A nanobody directed at this site on the DUF4440 domain-containing protein had to accommodate several kinds of chemistry at once. A helical stretch rich in alanine and glycine offered little side-chain surface to grip, while the surrounding helices, strands and loops placed aromatic and aliphatic groups among charges of both signs. Variants were ranked in turn against the baseline, meaning the best design up to that point. Binding was never measured, and all structures and outcomes described here were computed.

Target sequence: MDITAEHEVHHLHDKLQAWFRADVGADALDDLMAHFCADFSMVGIAGRRLDRNAVQALFAGGHGARPGLQISIEAVQAVDALSPLAVLRYREGHSLDGGRPTWRESLAVLRQEQGRWRWLALHEVPMA

Starting nanobody: EVQLVESGGGLVKPGGSLRLSCAASGFTFSSYAMAWFRQAPGKEREFVSAITIGGITFYVDSVKGRFTISRDNAKNSLYLQMNSLRAEDTAVYYCAAIDFLGRDDPGPMYWGQGTLVTVSS

Co-folded model of the target and the binder:
């Protein structure tokens, strides 16, 4: 199976959608967290910096918190990919119960560890 | 104004028990997921336990079977029952509220000031 950094972007967000919808059981938290490097950090669209521990708490508390969530990933594009790092841009749309979607643009750094792409850094900016 | 005030920390011998409390005000408590974090001297703050709006609980492996998170929405309070305490549990314990009411960007929103737990002979 060819697992690319671009595939990982889609794969994580499919899992995030399922998680926040509670389409998977609460025992899947460790599997979800395995997508992130030990030193992962991010800045979300509200401008809050979160380390991996804060993200774990957010996911744990958020199981089933958005039952109508739909995530759309578009325009995944490598800015640069020099093993073991990949830098990607993509757009991410969220809608809830068929409502009007909101969009963000993301810059992500992924790092290859043990044959898998894992998330090292993520910055999100809301789209006007 | 949102406030989270932890209490119940103290000195306890290994194998002992403590019950931490977090009194919340300034928001609709029942609409937030809640979590406990801890920070040992010289270490990064780490996730300990969370409880969802619906009452589903999560624990890091090092505390499973020893710690129990619970909430009482009528009292706007979060609890952590800590049993079989070990020296490695020594830390400042923080209460956190996680806001899922925002349109698209949840995260730990509010933090308490912490309560010190010391486990020592």

Residues were numbered sequentially along each chain, without an antibody numbering scheme.

## Variant 1: T52Q/F100L

T52Q/F100L, in CDR2 and CDR3, was predicted to make the nanobody bind the target worse. Glutamine kept the threonine's contact with target G61, reached H63 and hydrogen-bonded to the backbone of A60 and H63. Leucine still met target G61 and G62 but lost the phenylalanine's contact with A65. The new hydrogen bonds thus brought no net benefit, although neither substitution could be blamed individually.

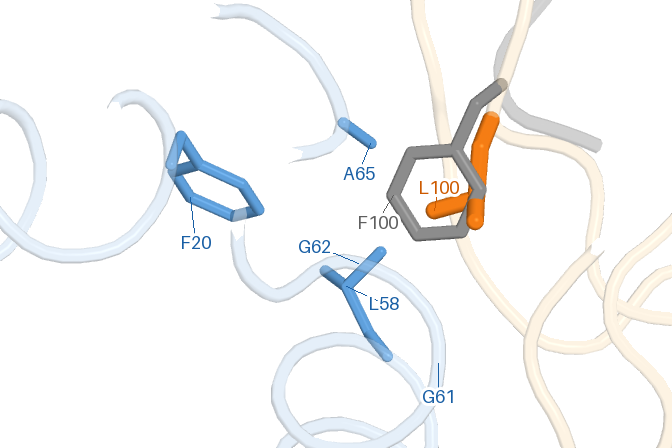
F100L beside target F20, L58, G61, G62 and A65, with the old side chain in gray, the new one in orange and target residues in blue. Throughout, dashed lines are the polar contacts of just the one model drawn; the description keeps to bonds found in a majority of the models.

## Variant 2: F100Y

Applied to the baseline, F100Y disfavored binding in the model. Tyrosine retained the ring's contacts, added target F20 and L58, and hydrogen-bonded to the backbone of L58 and G62. However, framework F37 and F47 lost a contact and a backbone hydrogen bond, respectively, with target N53. Accommodating the hydroxyl may have shifted the binder at the framework's expense.

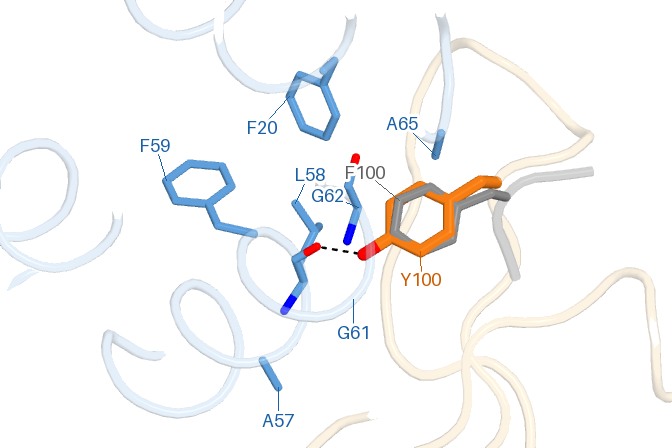
F100Y with target F20, A57, L58, F59, G61, G62 and A65.

## Variant 3: R103L/P106E

Relative to the baseline, the CDR3 variant R103L/P106E was expected to bind about equally well, and it was not retained. Leucine preserved the backbone hydrogen bond to target R66, which needs no particular side chain, and added contacts with target L96 and T102. Glutamate exchanged the proline's contact with target L58 for a backbone hydrogen bond to R48, from which binder M109 withdrew. Gains and losses may have cancelled.

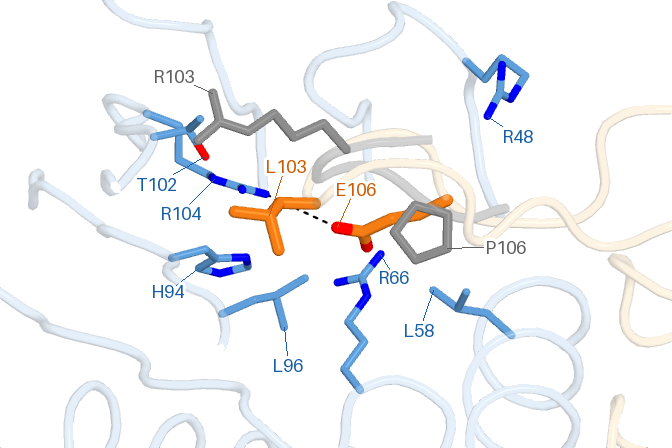
R103L/P106E among target R48, L58, R66, L96 and T102.

## Variant 4: F58V

With F58V in CDR2, predicted binding fell far below the baseline. Phenylalanine had spanned a largely hydrophobic patch formed by target W19, A26, L29, A60 and H63, whereas valine reached only L29 and A60. Framework interactions with target N53 and A54 also lapsed. A nonpolar side chain was apparently insufficient here without the size to cover the patch.

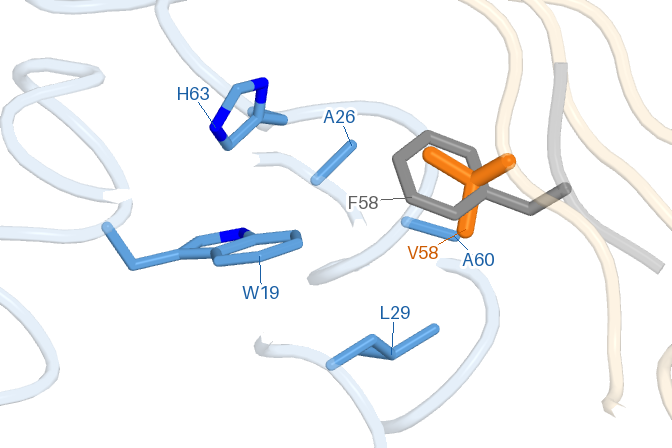
F58V facing target W19, A26, L29, A60 and H63.

## Variant 5: F100H

F100H made the nanobody a poorer binder in the prediction. Histidine kept target A65 but lost G61 and G62, and binder F47, A50 and P108 each gave up an interaction with the same helical stretch. The more polar ring was perhaps less suited to lying against the glycines, where it would have to shed water.

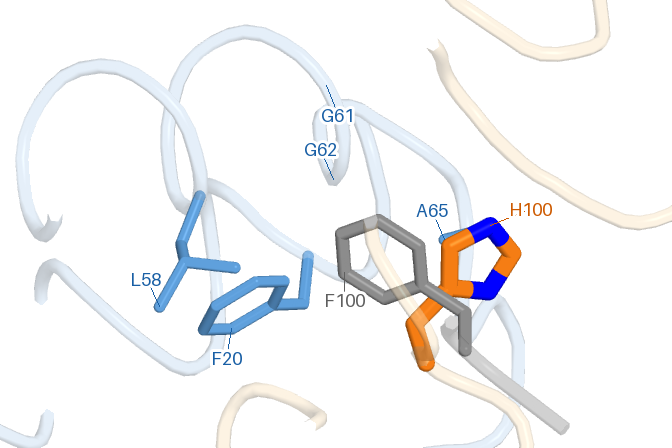
F100H near target G61, G62 and A65.

## Variant 6: I56Y

Introduced into CDR2, I56Y strongly disfavored modelled binding. Isoleucine had only grazed target A26 and H63, and tyrosine found no consistent partner. In CDR3, M109 lost target R48 and D105 moved away from target E124. These small changes did not explain the size of the effect.

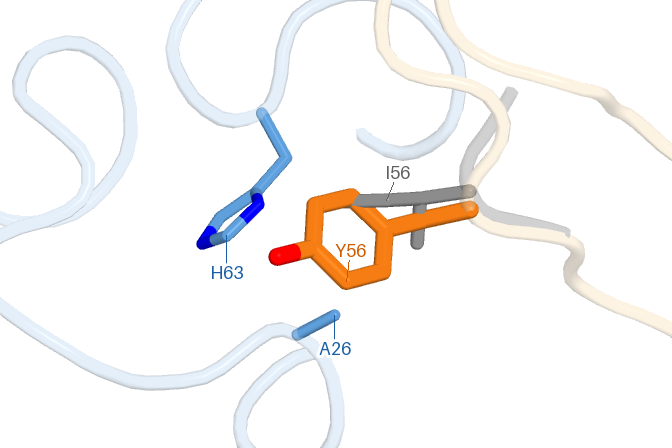
I56Y alongside target A26 and H63.

## Variant 7: T52L/R103E

Compared with the baseline, T52L/R103E was expected to bind far worse. Binder T52 had rested against target G61, and R103 had made a backbone hydrogen bond to target R66. The variant could not be placed reliably on the target, so the added bulk in CDR2 and the charge reversal in CDR3 both remained possible causes.

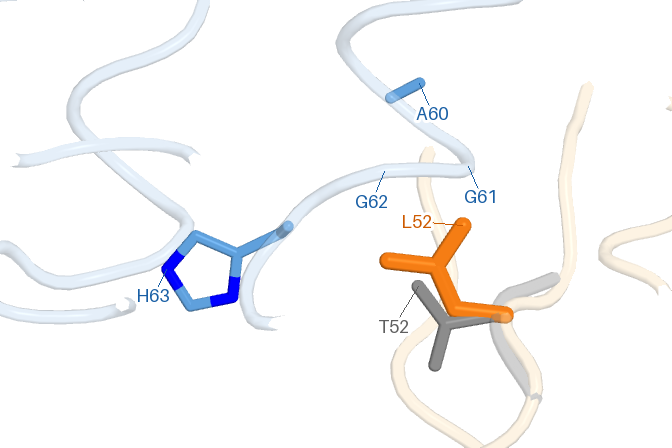
T52L with target A60, G61, G62 and H63, the variant being superimposed on the earlier design's pose.

## Variant 8: F100M/G107D

F100M/G107D in CDR3 lowered predicted binding sharply. Methionine touched the same target residues as phenylalanine, and aspartate formed a salt bridge with target R48 where glycine had merely brushed L58. Binder F47 meanwhile lost its hydrogen bond to target N53, and A50 its contact with target A60. The loop may have needed the backbone freedom of glycine, but neither substitution was tested alone.

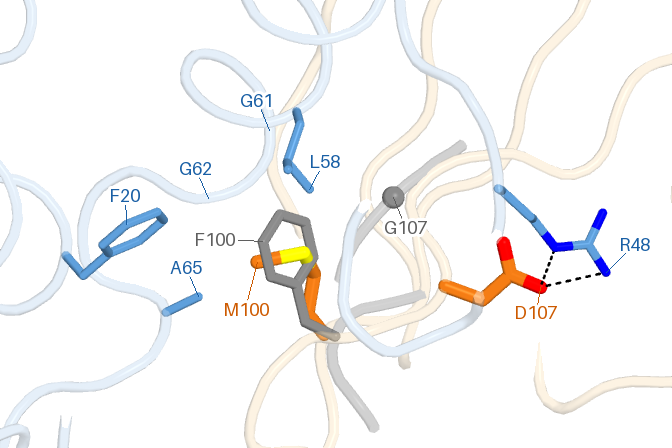
F100M/G107D among target R48, L58, G61, G62 and A65.

## Variant 9: F58E

F58E was computed to make the nanobody bind far worse. No dependable arrangement of the complex emerged, leaving the glutamate's contacts unknown. Replacing the ring that had covered target W19 and L29 with a carboxylate probably both removed hydrophobic packing and made this position costly to bury.

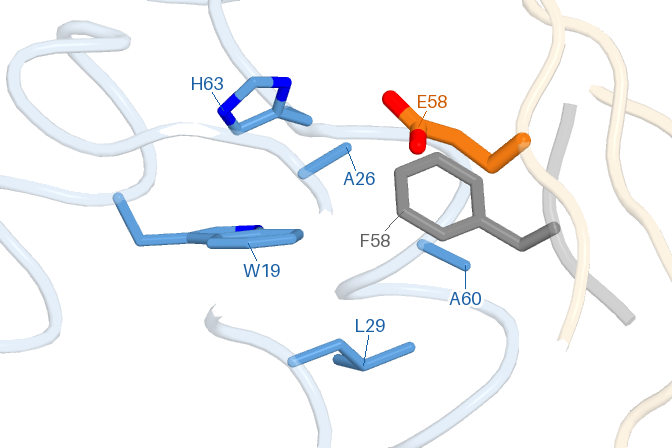
F58E with target W19, A26, L29, A60 and H63.

## Variant 10: F100N

On the baseline, F100N was predicted to disfavor binding. Asparagine made only glancing contact with target G61, G62 and A65, against which phenylalanine had rested, and binder A50 lost target A60. Like histidine and tyrosine, it suggested that added polarity was unwelcome at this position.

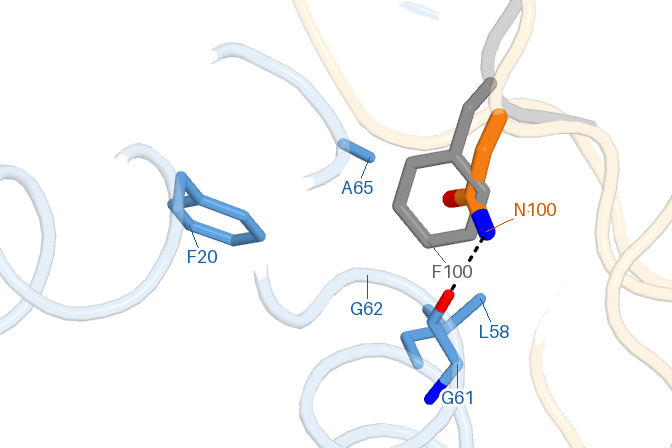
F100N beside target G61, G62 and A65.

## Variant 11: A33N

Relative to the baseline, A33N in CDR1 was expected to bind much more weakly. The alanine methyl group had sat against target G61, while the variant's placement was too uncertain to interpret. A glycine lets a partner approach closely, so there was plausibly little room for a larger, polar amide.

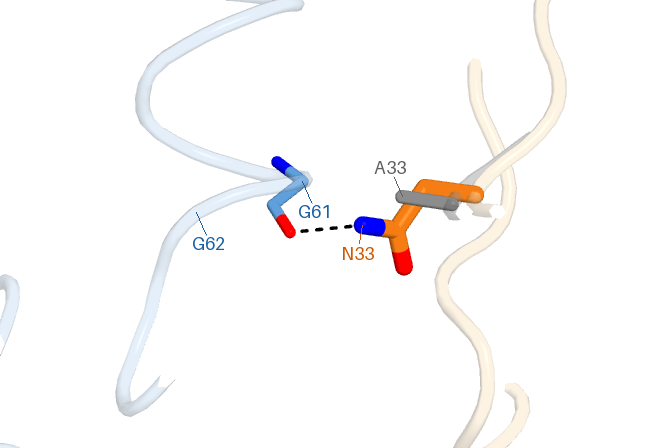
A33N near target G61 and G62.

## Variant 12: P106A

P106A left predicted binding essentially level with the baseline, which remained the starting design. The proline's contact with target L58 gave way to marginal contacts with R48 and L58, while binder D104 gained target H94. The proline ring therefore seemed dispensable in this version of CDR3.

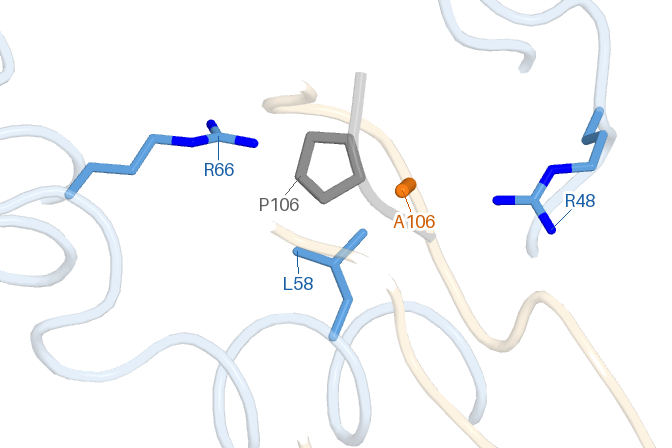
P106A with target R48, L58 and R66.

## Variant 13: G102S/D105F

G102S/D105F in CDR3 was predicted to make the nanobody bind better, and it became the baseline. Serine made a backbone hydrogen bond to target R66, which glycine had scarcely reached. Binder D105 had contacted target G44 and I45, hydrogen-bonding to the latter's backbone, but lay near the like charge of E124. Phenylalanine instead settled against target F20, R66 and H94 and made a backbone hydrogen bond to target R104. Trading repulsion for aromatic packing was a plausible benefit, although its share could not be separated from the serine's.

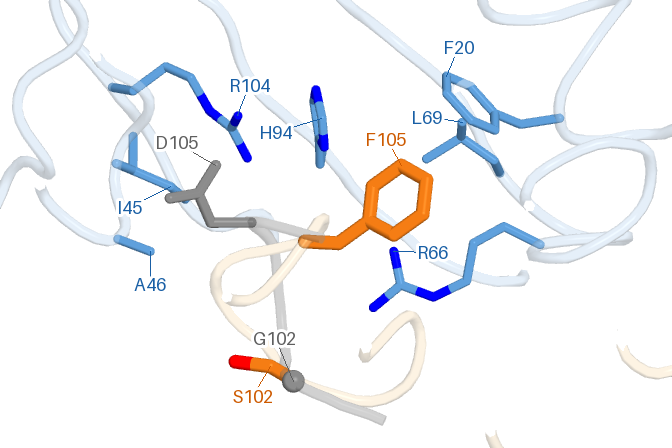
G102S/D105F among target F20, I45, R66, H94 and R104.

## Variant 14: F100V

Applied to the new baseline, F100V favored binding in the model and was carried forward. Valine kept target G62 and A65, along with the backbone hydrogen bond to R66 that phenylalanine made in this background, but relinquished L58 and G61. Binder P106 also lost target L58. The contacts alone did not explain the gain, though a compact nonpolar residue may have fitted the altered loop more easily.

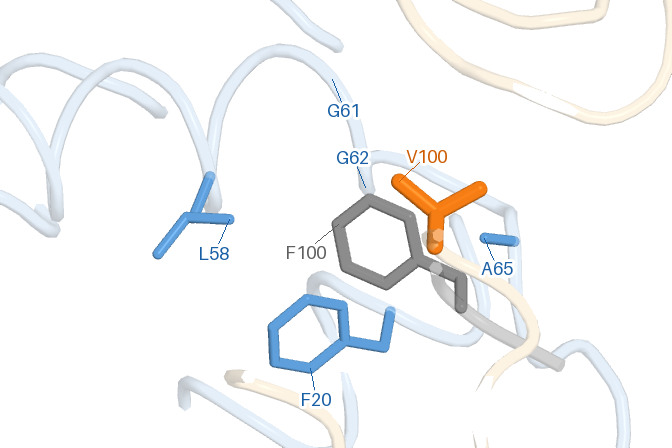
F100V beside target F20, L58, G61, G62 and A65.

## Variant 15: V100E/P106N

With V100E/P106N, computed binding dropped far below the baseline. Glutamate kept the valine's packing, added target G61 and hydrogen-bonded to the G62 backbone, but lost the bond to R66. Asparagine left the proline's partner, target M42, to touch G44 and hydrogen-bond to E124. Binder F105 and M109 also lost interactions. The new hydrogen bonds may not have repaid the cost of taking either polar group out of water.

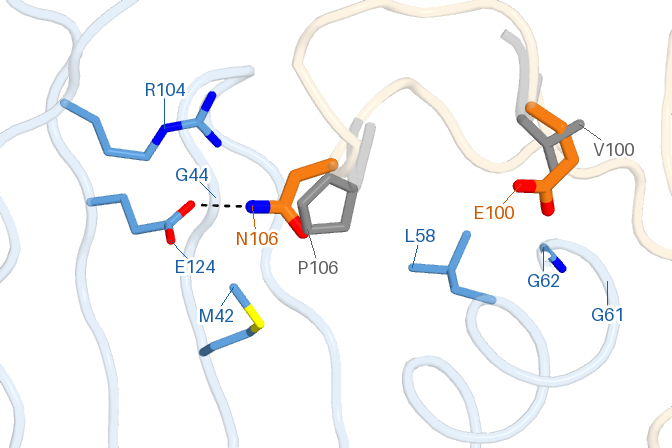
V100E/P106N among target M42, G44, G61, G62 and E124.

## Variant 16: P108E

P108E in CDR3 made the nanobody a better binder in the prediction and joined the baseline. Proline had simply leaned against target R48, whereas glutamate formed a salt bridge with it. Binder D104 also gained contact with target G44 and hydrogen bonds to the backbone of I45 and A46. Together these apparently outweighed the loss of interactions between binder I98 and target A57, and between binder F105 and target R104.

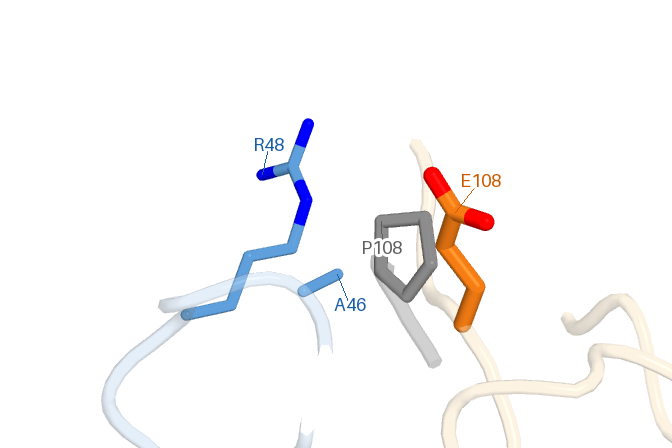
P108E next to target A46 and R48.

## Variant 17: F58L

Against that baseline, F58L was expected to bind worse and was set aside. Leucine reached target W19, A26, L29 and A60 just as phenylalanine did, and the binder gained interactions with N53 and A60 elsewhere, so the contacts gave no direct explanation. A broad, flat ring probably covered the patch more closely than a branched chain could.

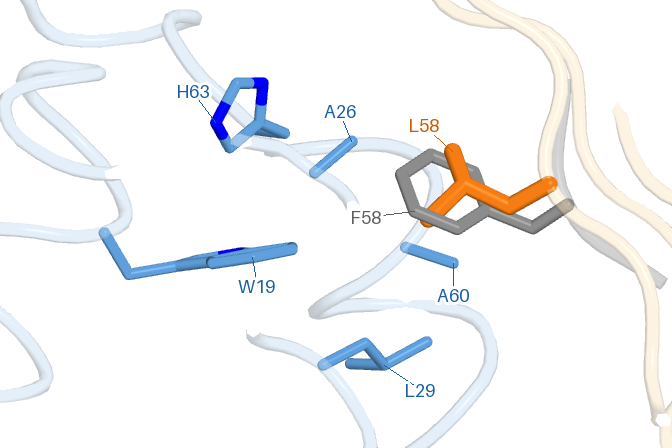
F58L facing target W19, A26, L29, A60 and H63.

## The resulting interface

The best design overall carried F100V/G102S/D105F/P108E. Its predicted binding was far better than that of the starting nanobody, and its interface was modelled with confidence.

Final nanobody: EVQLVESGGGLVKPGGSLRLSCAASGFTFSSYAMAWFRQAPGKEREFVSAITIGGITFYVDSVKGRFTISRDNAKNSLYLQMNSLRAEDTAVYYCAAIDVLSRDFPGEMYWGQGTLVTVSS

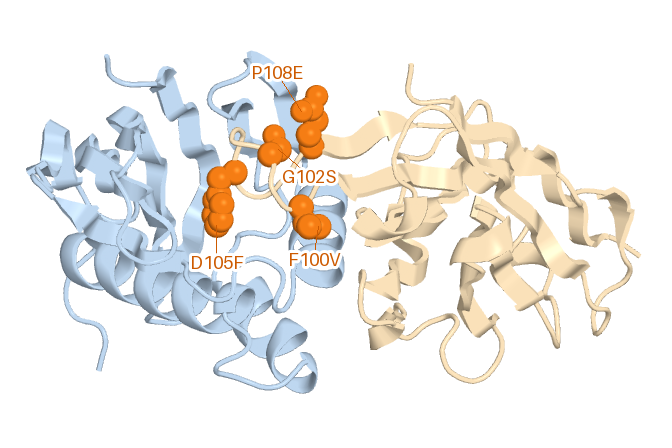
The whole final complex, with the target in pale blue, the binder in pale orange and the side chains that differ from the start as orange spheres.

The predictions favored a binder that lay close along the target's helical stretch, with framework F37 and F47 against target N53 to A57, and small A33 and T52 against target G61. Binder position 58 did best with an aromatic ring over the target's W19 and L29 patch. Position 100 appeared to prefer a nonpolar side chain, with valine surpassing phenylalanine once G102S/D105F was present. Further along CDR3, the favored arrangement combined backbone hydrogen bonds to target R66, D104 against the backbone of target I45 and A46, an aromatic residue at 105 beside target F20 and H94, and a glutamate at 108 paired with target R48.

The predictions disfavored a small or acidic residue at binder position 58, polar residues at 100, asparagine at 33 and tyrosine at 56. They also gave no general reward for extra hydrogen bonds or salt bridges, since even a bridge to target R48 accompanied a large predicted loss in F100M/G107D. What they favored was nonpolar coverage of the target's hydrophobic surfaces, with a complementary charge placed where the loop could apparently accommodate it.